# Reshaping a nanobody against the UPF0102 protein BH708_18805

The starting design is a nanobody that sits across a helix and a neighboring strand of its target, the UPF0102 protein BH708_18805 from Actinomycetota. Structures and binding outcomes alike are computed, not measured, and reflect how each variant's interface is predicted to form.

Target: MTTAELGRAGEDLAAEHLVACGWQIIERNLQLSQGELDIVALAHTTLVFVEVKTRRTFVTGVPQAAVTTAKLRRLRRLAGEYLMERSTPHRDVRVDVIGVHAHLDGTFSLEHLEAV

Starting nanobody: EVQLVESGGGLVQPGGSLRLSCAASGRTFSINYMAWYRQAPGKGRELVAGITWDGRTNYADSVKGRFTISRDNAKNTLYLQMNSLRPEDTAVYYCVALQLLGRYRSGNIYEYKIYWGQGTLVTVSS

This is the structural model for those sequences.
Amino acid sequence: MTTAELGRAGEDLAAEHLVACGWQIIERNLQLSQGELDIVALAHTTLVFVEVKTRRTFVTGVPQAAVTTAKLRRLRRLAGEYLMERSTPHRDVRVDVIGVHAHLDGTFSLEHLEAV
Amino acid sequence: EVQLVESGGGLVQPGGSLRLSCAASGRTFSINYMAWYRQAPGKGRELVAGITWDGRTNYADSVKGRFTISRDNAKNTLYLQMNSLRPEDTAVYYCVALQLLGRYRSGNIYEYKIYWGQGTLVTVSS
């Protein structure tokens, strides 16, 4: 499985997980002027911007959903751009990170960090 | 292990209808979500429709109002009713099942297995 195929599988899993949890997916892989948003979703009335990180199991010592301060700031800038350009109804805004690890036995571990 | 077998594909004229089926067999516990994806020649795969165990559905904008997804949990079978078919619906259609294996660490970590069928070809051509 190529790196690109792994990334797509991880994003598909994340989206499927969110739908299974009752969320509505609004956008995927939305290209904006400052970069790309992986998933834009509604959790009830909260508009959530979700970053998905996918890694293979043998990458050790790195938390699945950890994000740097610089990356979080970039995600917040992208969320701001979305809000300026779109009118999706919402009461609250949030940024989440989903970490996906693909295991050699064909299973996946998914960690969902809310309100990062 | 879970096996997914699609059926119901074929050649159909524009405006026609087809019904796809996907039978899940094996260890089918905790299949929380099932979906149809499709892949047209030379294009990436895309979600067509999905359905949760409790019947909540989602559809791609391009198929809303024309396609209906349903599932029979007792038979572990997923269906896609495709009406008003168009040439752009031509693709290989894949059944997908998401099996939840466990939840850990106060519910923050989920373990999943994803199953894909082999696909069934739908050709819409005059």

Numbering runs sequentially along each chain, not by an antibody scheme. The binder's CDR3 lies alongside the strand, with N108, Y110 and Y112 forming backbone hydrogen bonds to target H112, L110 and F108, respectively. Both tyrosines reach across to H17 on the target helix. Binder Y33, Y37 and L98 gather around target E16, while T52 and R56 of CDR2 meet the end of the helix near target V19. Each trial is compared with the parent sequence, the best design so far, and its changes carry forward only if they improve on it.

1. T52I, Y110W and Y112L together are predicted to impair binding severely. In CDR2, I52 adds contact with target A20, and in CDR3, W110 reaches target H112. L112, however, loses both the packing and the hydrogen bond to target H17, and binder R56 lets go of the target backbone. These losses plausibly outweigh the gains, though no single change can be blamed.

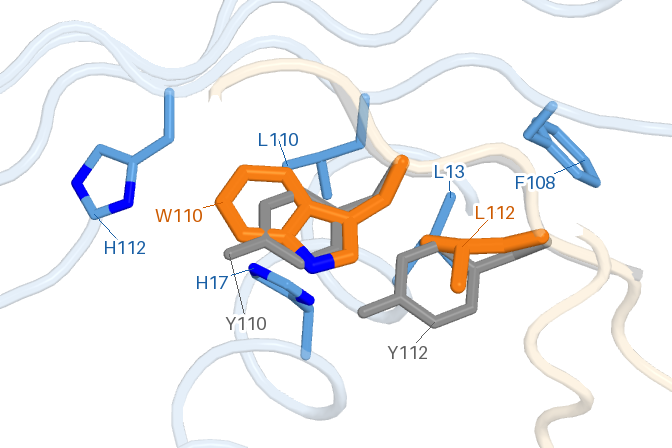
Y112L and Y110W near target L13, H17, L110 and H112, with old side chains in gray, new ones in orange and target residues in blue. The close-ups each come from a single predicted structure, whose polar contacts are dashed; the discussion ignores those that don't recur across predictions.

2. E111V, in the binder's CDR3, is favored by the calculation and enters the parent sequence. The glutamate only grazes target F108 and S109, and valine does little more, also brushing T107. The contacts do not explain the gain, but valine's preference for an extended backbone may help this segment pair with the target strand.

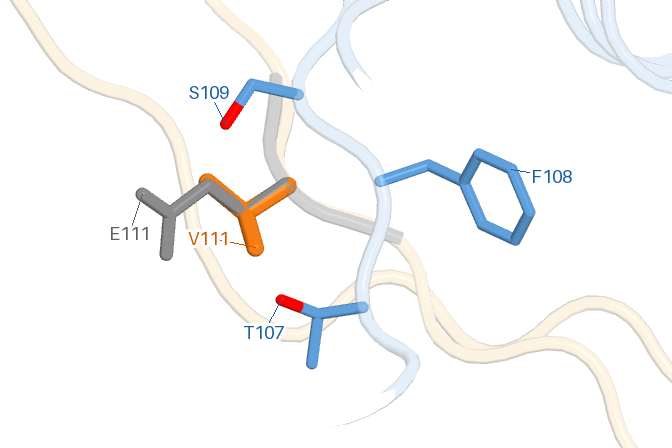
Binder E111V beside target T107, F108 and S109.

3. Y110M is predicted to impair binding. Methionine preserves the backbone hydrogen bond to target L110 but gives up the ring's packing against target H17 and L110. Binder Y112 also loses its packing against H17, which suggests that the two tyrosines support each other around the histidine.

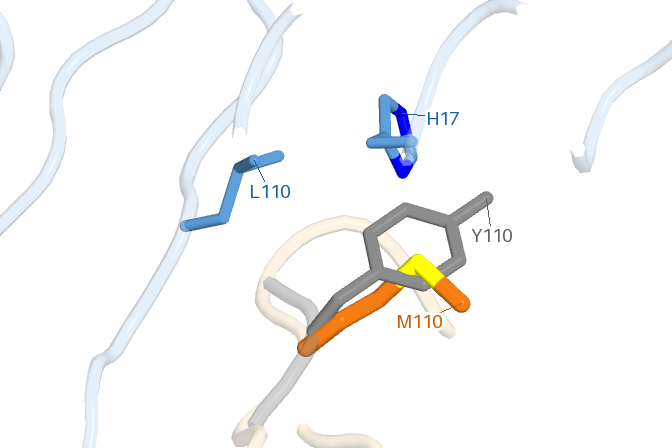
Y110M with target H17 and L110.

4. The calculation disfavors Y112W. Tryptophan still hydrogen-bonds to target H17 and keeps the backbone pairing, but it rests against target A20 and F108, whereas tyrosine nestles among L13, H17 and L110. The larger ring apparently cannot use the same seat, so aromatic character and a hydrogen bond seem insufficient without the matching shape.

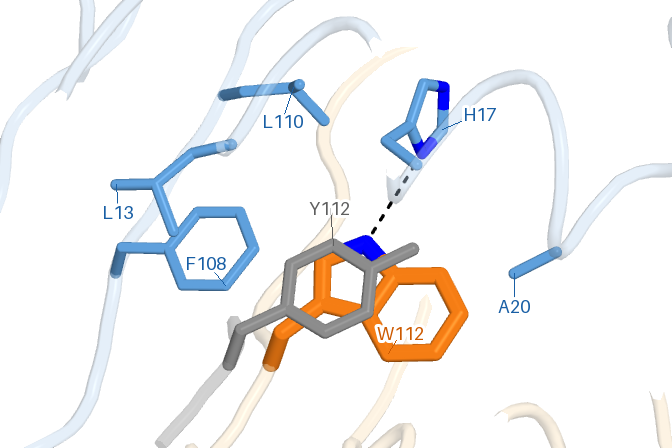
Y112W among target L13, H17, A20, F108 and L110.

5. T52V leaves predicted binding about the same, so threonine stays. Exchanging a hydroxyl for a methyl keeps this CDR2 residue against target V19 and adds A20, while binder I109 picks up target V62 and P63. The extra nonpolar contact brings no clear benefit.

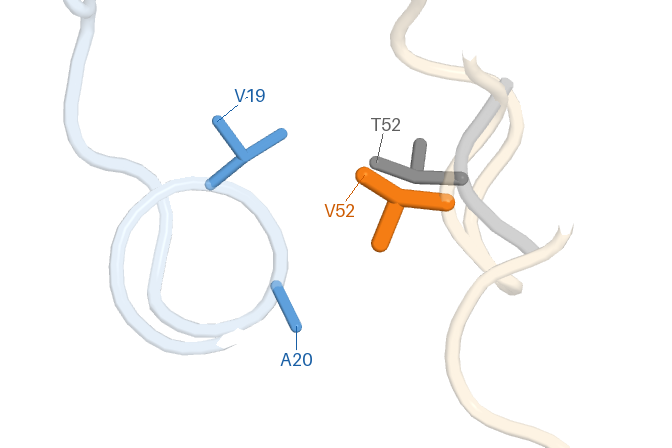
T52V beside target V19 and A20.

6. Combining R56W, V111L and Y112F is strongly disfavored. The calculation cannot place this variant reliably, so its contacts cannot be read. In the parent sequence, R56 hydrogen-bonds to the backbone of target V19, and Y112 to target H17. Phenylalanine lacks the hydroxyl for the latter bond, a possible cause that cannot be separated from the other two changes.

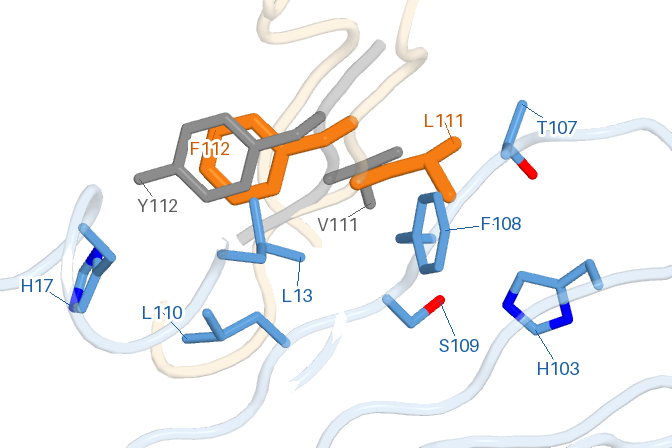
Y112F and V111L near target L13, H17, F108, S109 and L110.

7. T52S is predicted to improve binding and is kept. Serine lacks threonine's methyl group and only skims target V19 and A20. Nearby, binder R56 settles against target G22, while binder K113 loses a hydrogen bond to the backbone of target D105. Since valine brings no gain here, a smaller residue may help by giving CDR2 room to fit around the end of the helix.

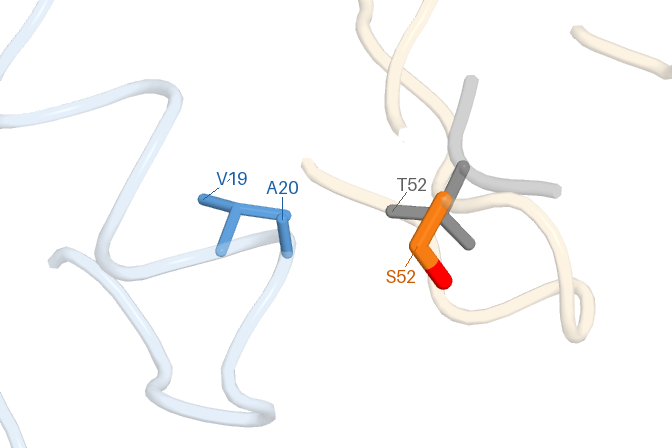
T52S next to target V19 and A20.

8. Y33V, in CDR1, brings a large predicted loss of binding. Tyrosine lies over target E16 and V19, whereas valine touches E16 and A20 and no longer reaches V19. With binder S52 making only light contact there, the change may leave this hydrophobic spot on the helix poorly covered.

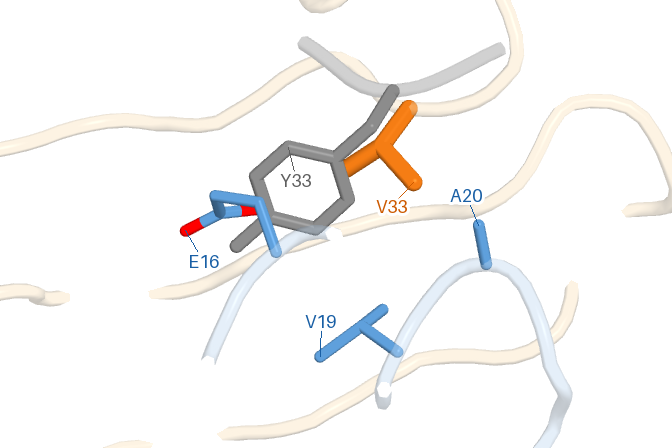
Y33V against target E16, V19 and A20.

9. N108F, I109M and Y112V, all in CDR3, are heavily disfavored as a set. The binder shifts and the strand pairing slips: its residue 112 now bonds to target L110 instead of F108, and its residue 108 to target E114. Binder M109 lies against target E111 and L113. On the helix, valine loses tyrosine's hold on target L13 and H17, and binder Y37 loses its bond to E16. The new register appears to come at the expense of the helix contacts.

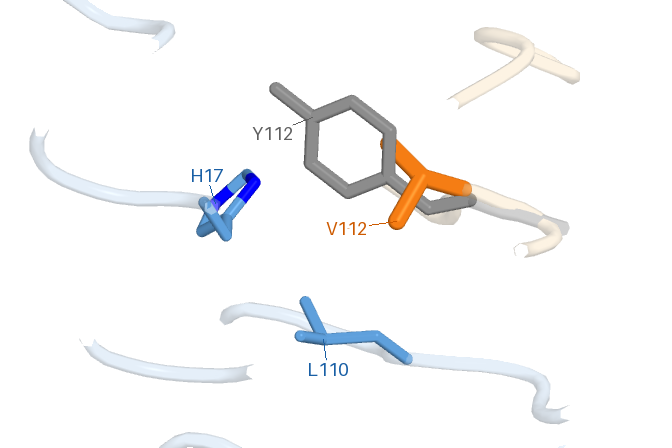
Y112V near target H17 and L110, with the old binder laid onto the new pose.

10. L98R is predicted to impair binding. Arginine at this CDR3 position keeps leucine's contacts with target L13 and E16 and adds a salt bridge to E16. Binder Y112, however, stops packing against target H17. The charge pair may not repay that disturbance, or the cost of drawing charged groups out of water.

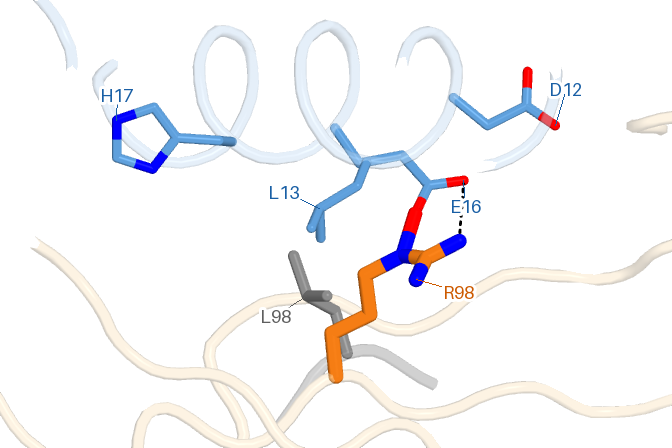
L98R with target D12, L13, E16 and H17.

11. The calculation strongly disfavors Y110K. Lysine retains both contact with target H17 and the backbone bond to target L110, so its own contacts hardly explain so large a drop. As with methionine, though, binder Y112 loses its packing against H17. A flexible chain seems a poor substitute for the ring in organizing this cluster.

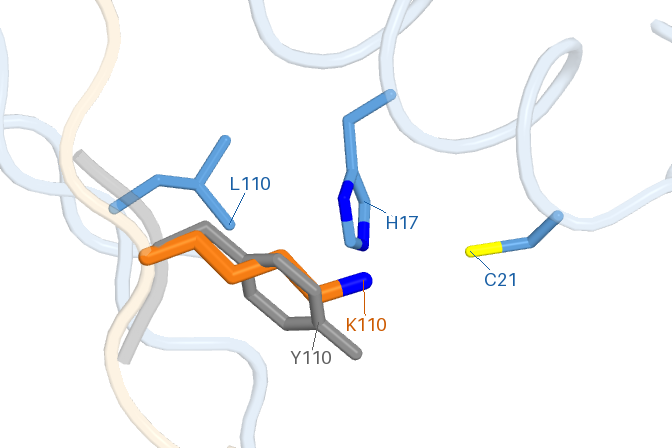
Y110K near target H17, C21 and L110.

12. Y112V on its own is predicted to impair binding greatly, and no dependable binding arrangement emerges. The parent's tyrosine spans target L13, H17 and L110 and hydrogen-bonds to the histidine. Valine has neither the reach nor the hydroxyl to do the same. This change alone could therefore account for the loss in trial 9.

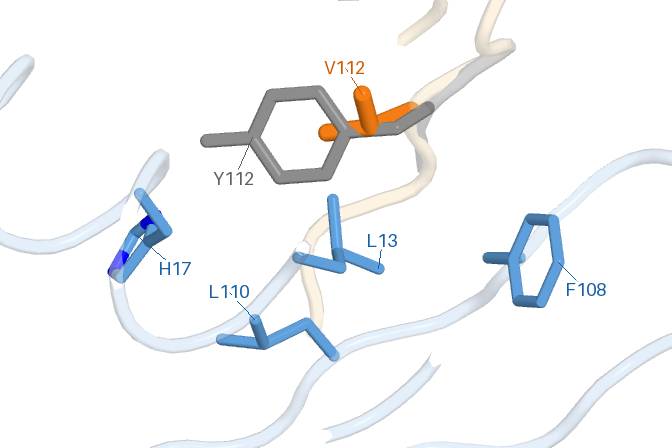
Y112V among target L13, H17, F108 and L110, with the variant laid onto the earlier design's pose.

13. Together, Y33M, Y110R and Y112W are sharply disfavored. The binder shifts, and R110 and W112 make only glancing contacts, losing the backbone bonds to the target strand. M33 keeps target E16 but not V19, and binder Y37 no longer hydrogen-bonds to E16. Both the helix and strand contacts suffer, though each change's share is unknown.

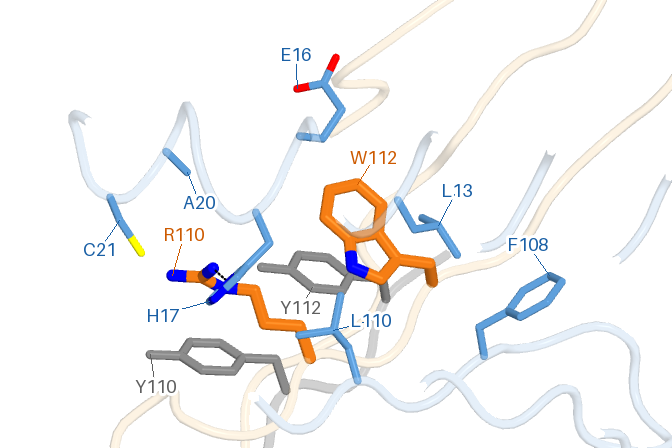
Y112W and Y110R near target L13, H17, C21, F108 and L110.

14. N58M is predicted to improve binding and joins the parent sequence. Asparagine at this CDR2 position scarcely reaches target V19, while methionine stretches across A15, E16, V19 and I25. A long nonpolar side chain suits this largely hydrophobic patch, which probably explains the gain. Elsewhere, binder R105 gains contact with target V62, and binder L98 loses it with E16.

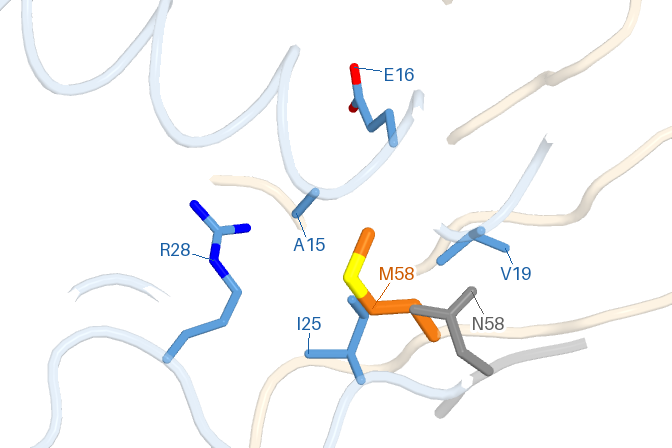
N58M with target A15, E16, V19, I25 and R28.

15. R56N, L98R and G107R together make no appreciable difference to predicted binding, and the set is dropped. N56 keeps contact with target G22, adds V19 and hydrogen-bonds to the V19 backbone. R98 again forms a salt bridge with target E16, and binder Y112 again loses its packing against H17. R107, in CDR3, finds no stable partner. A gain at 56 might be offsetting a penalty at 98, but the trial does not separate them.

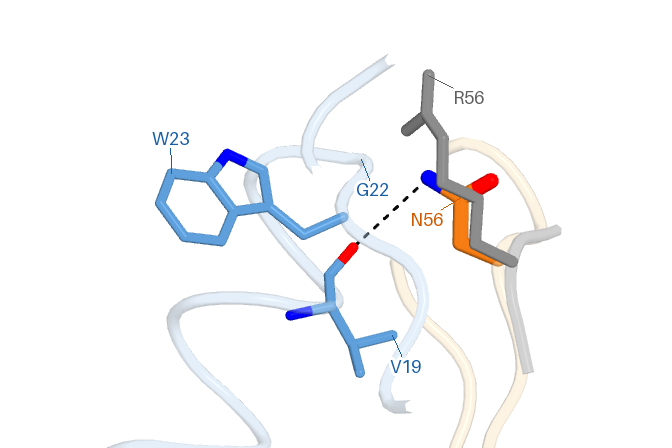
R56N beside target V19, G22 and W23.

16. Y33V, R56N and I114T are favored by the calculation, and all three are kept. N56 fits against target V19 and G22 and hydrogen-bonds to the backbone of V19 and W23, a natural role for a short amide where a helix ends. V33 touches target E16 and A20, while T114 in CDR3 largely withdraws from target F108. Y33V is costly alone in trial 8 and may be tolerated now because binder M58 covers V19. Credit cannot be assigned to any one change.

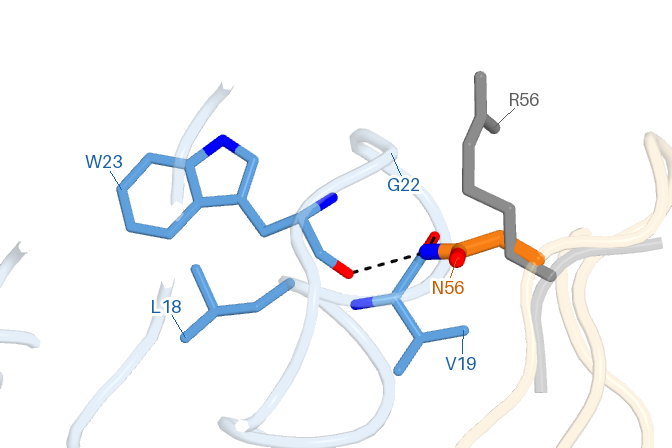
R56N with target L18, V19, G22 and W23.

The best design is the one from trial 16. It carries Y33V, T52S, R56N, N58M, E111V and I114T, has a confidently modelled interface, and is predicted to bind far better than the start.

Final nanobody: EVQLVESGGGLVQPGGSLRLSCAASGRTFSINVMAWYRQAPGKGRELVAGISWDGNTMYADSVKGRFTISRDNAKNTLYLQMNSLRPEDTAVYYCVALQLLGRYRSGNIYVYKTYWGQGTLVTVSS

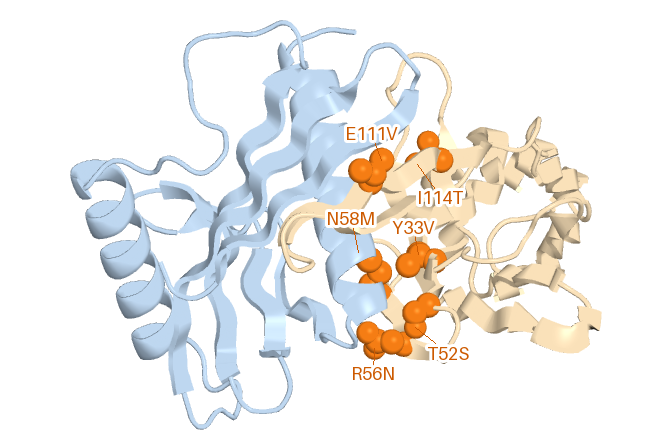
The whole final complex, with the target in pale blue, the binder in pale orange and side chains that differ from the start as orange spheres.

Against this target, the predictions favor a CDR3 whose backbone pairs with target F108, L110 and H112, with tyrosines at binder positions 110 and 112 meeting target H17. Every variant that replaces either tyrosine fares worse, whether the substitute is small, flexible or a larger ring. Between them, at 111, valine is preferred to glutamate.

Along the helix, the favored design retains the hydrogen bond from binder Y37 to target E16 and a leucine at 98 against target L13. In CDR2, the predictions favor a small serine at 52 and a long hydrophobic residue at 58 to cover target A15, V19 and I25. Asparagine at 56 bonds to the target backbone, though it is favored only as part of a combination. The calculations argue against shifting the strand register, pursuing a salt bridge to target E16 at the tyrosines' expense, or shrinking binder residue 33 while little else covers target V19.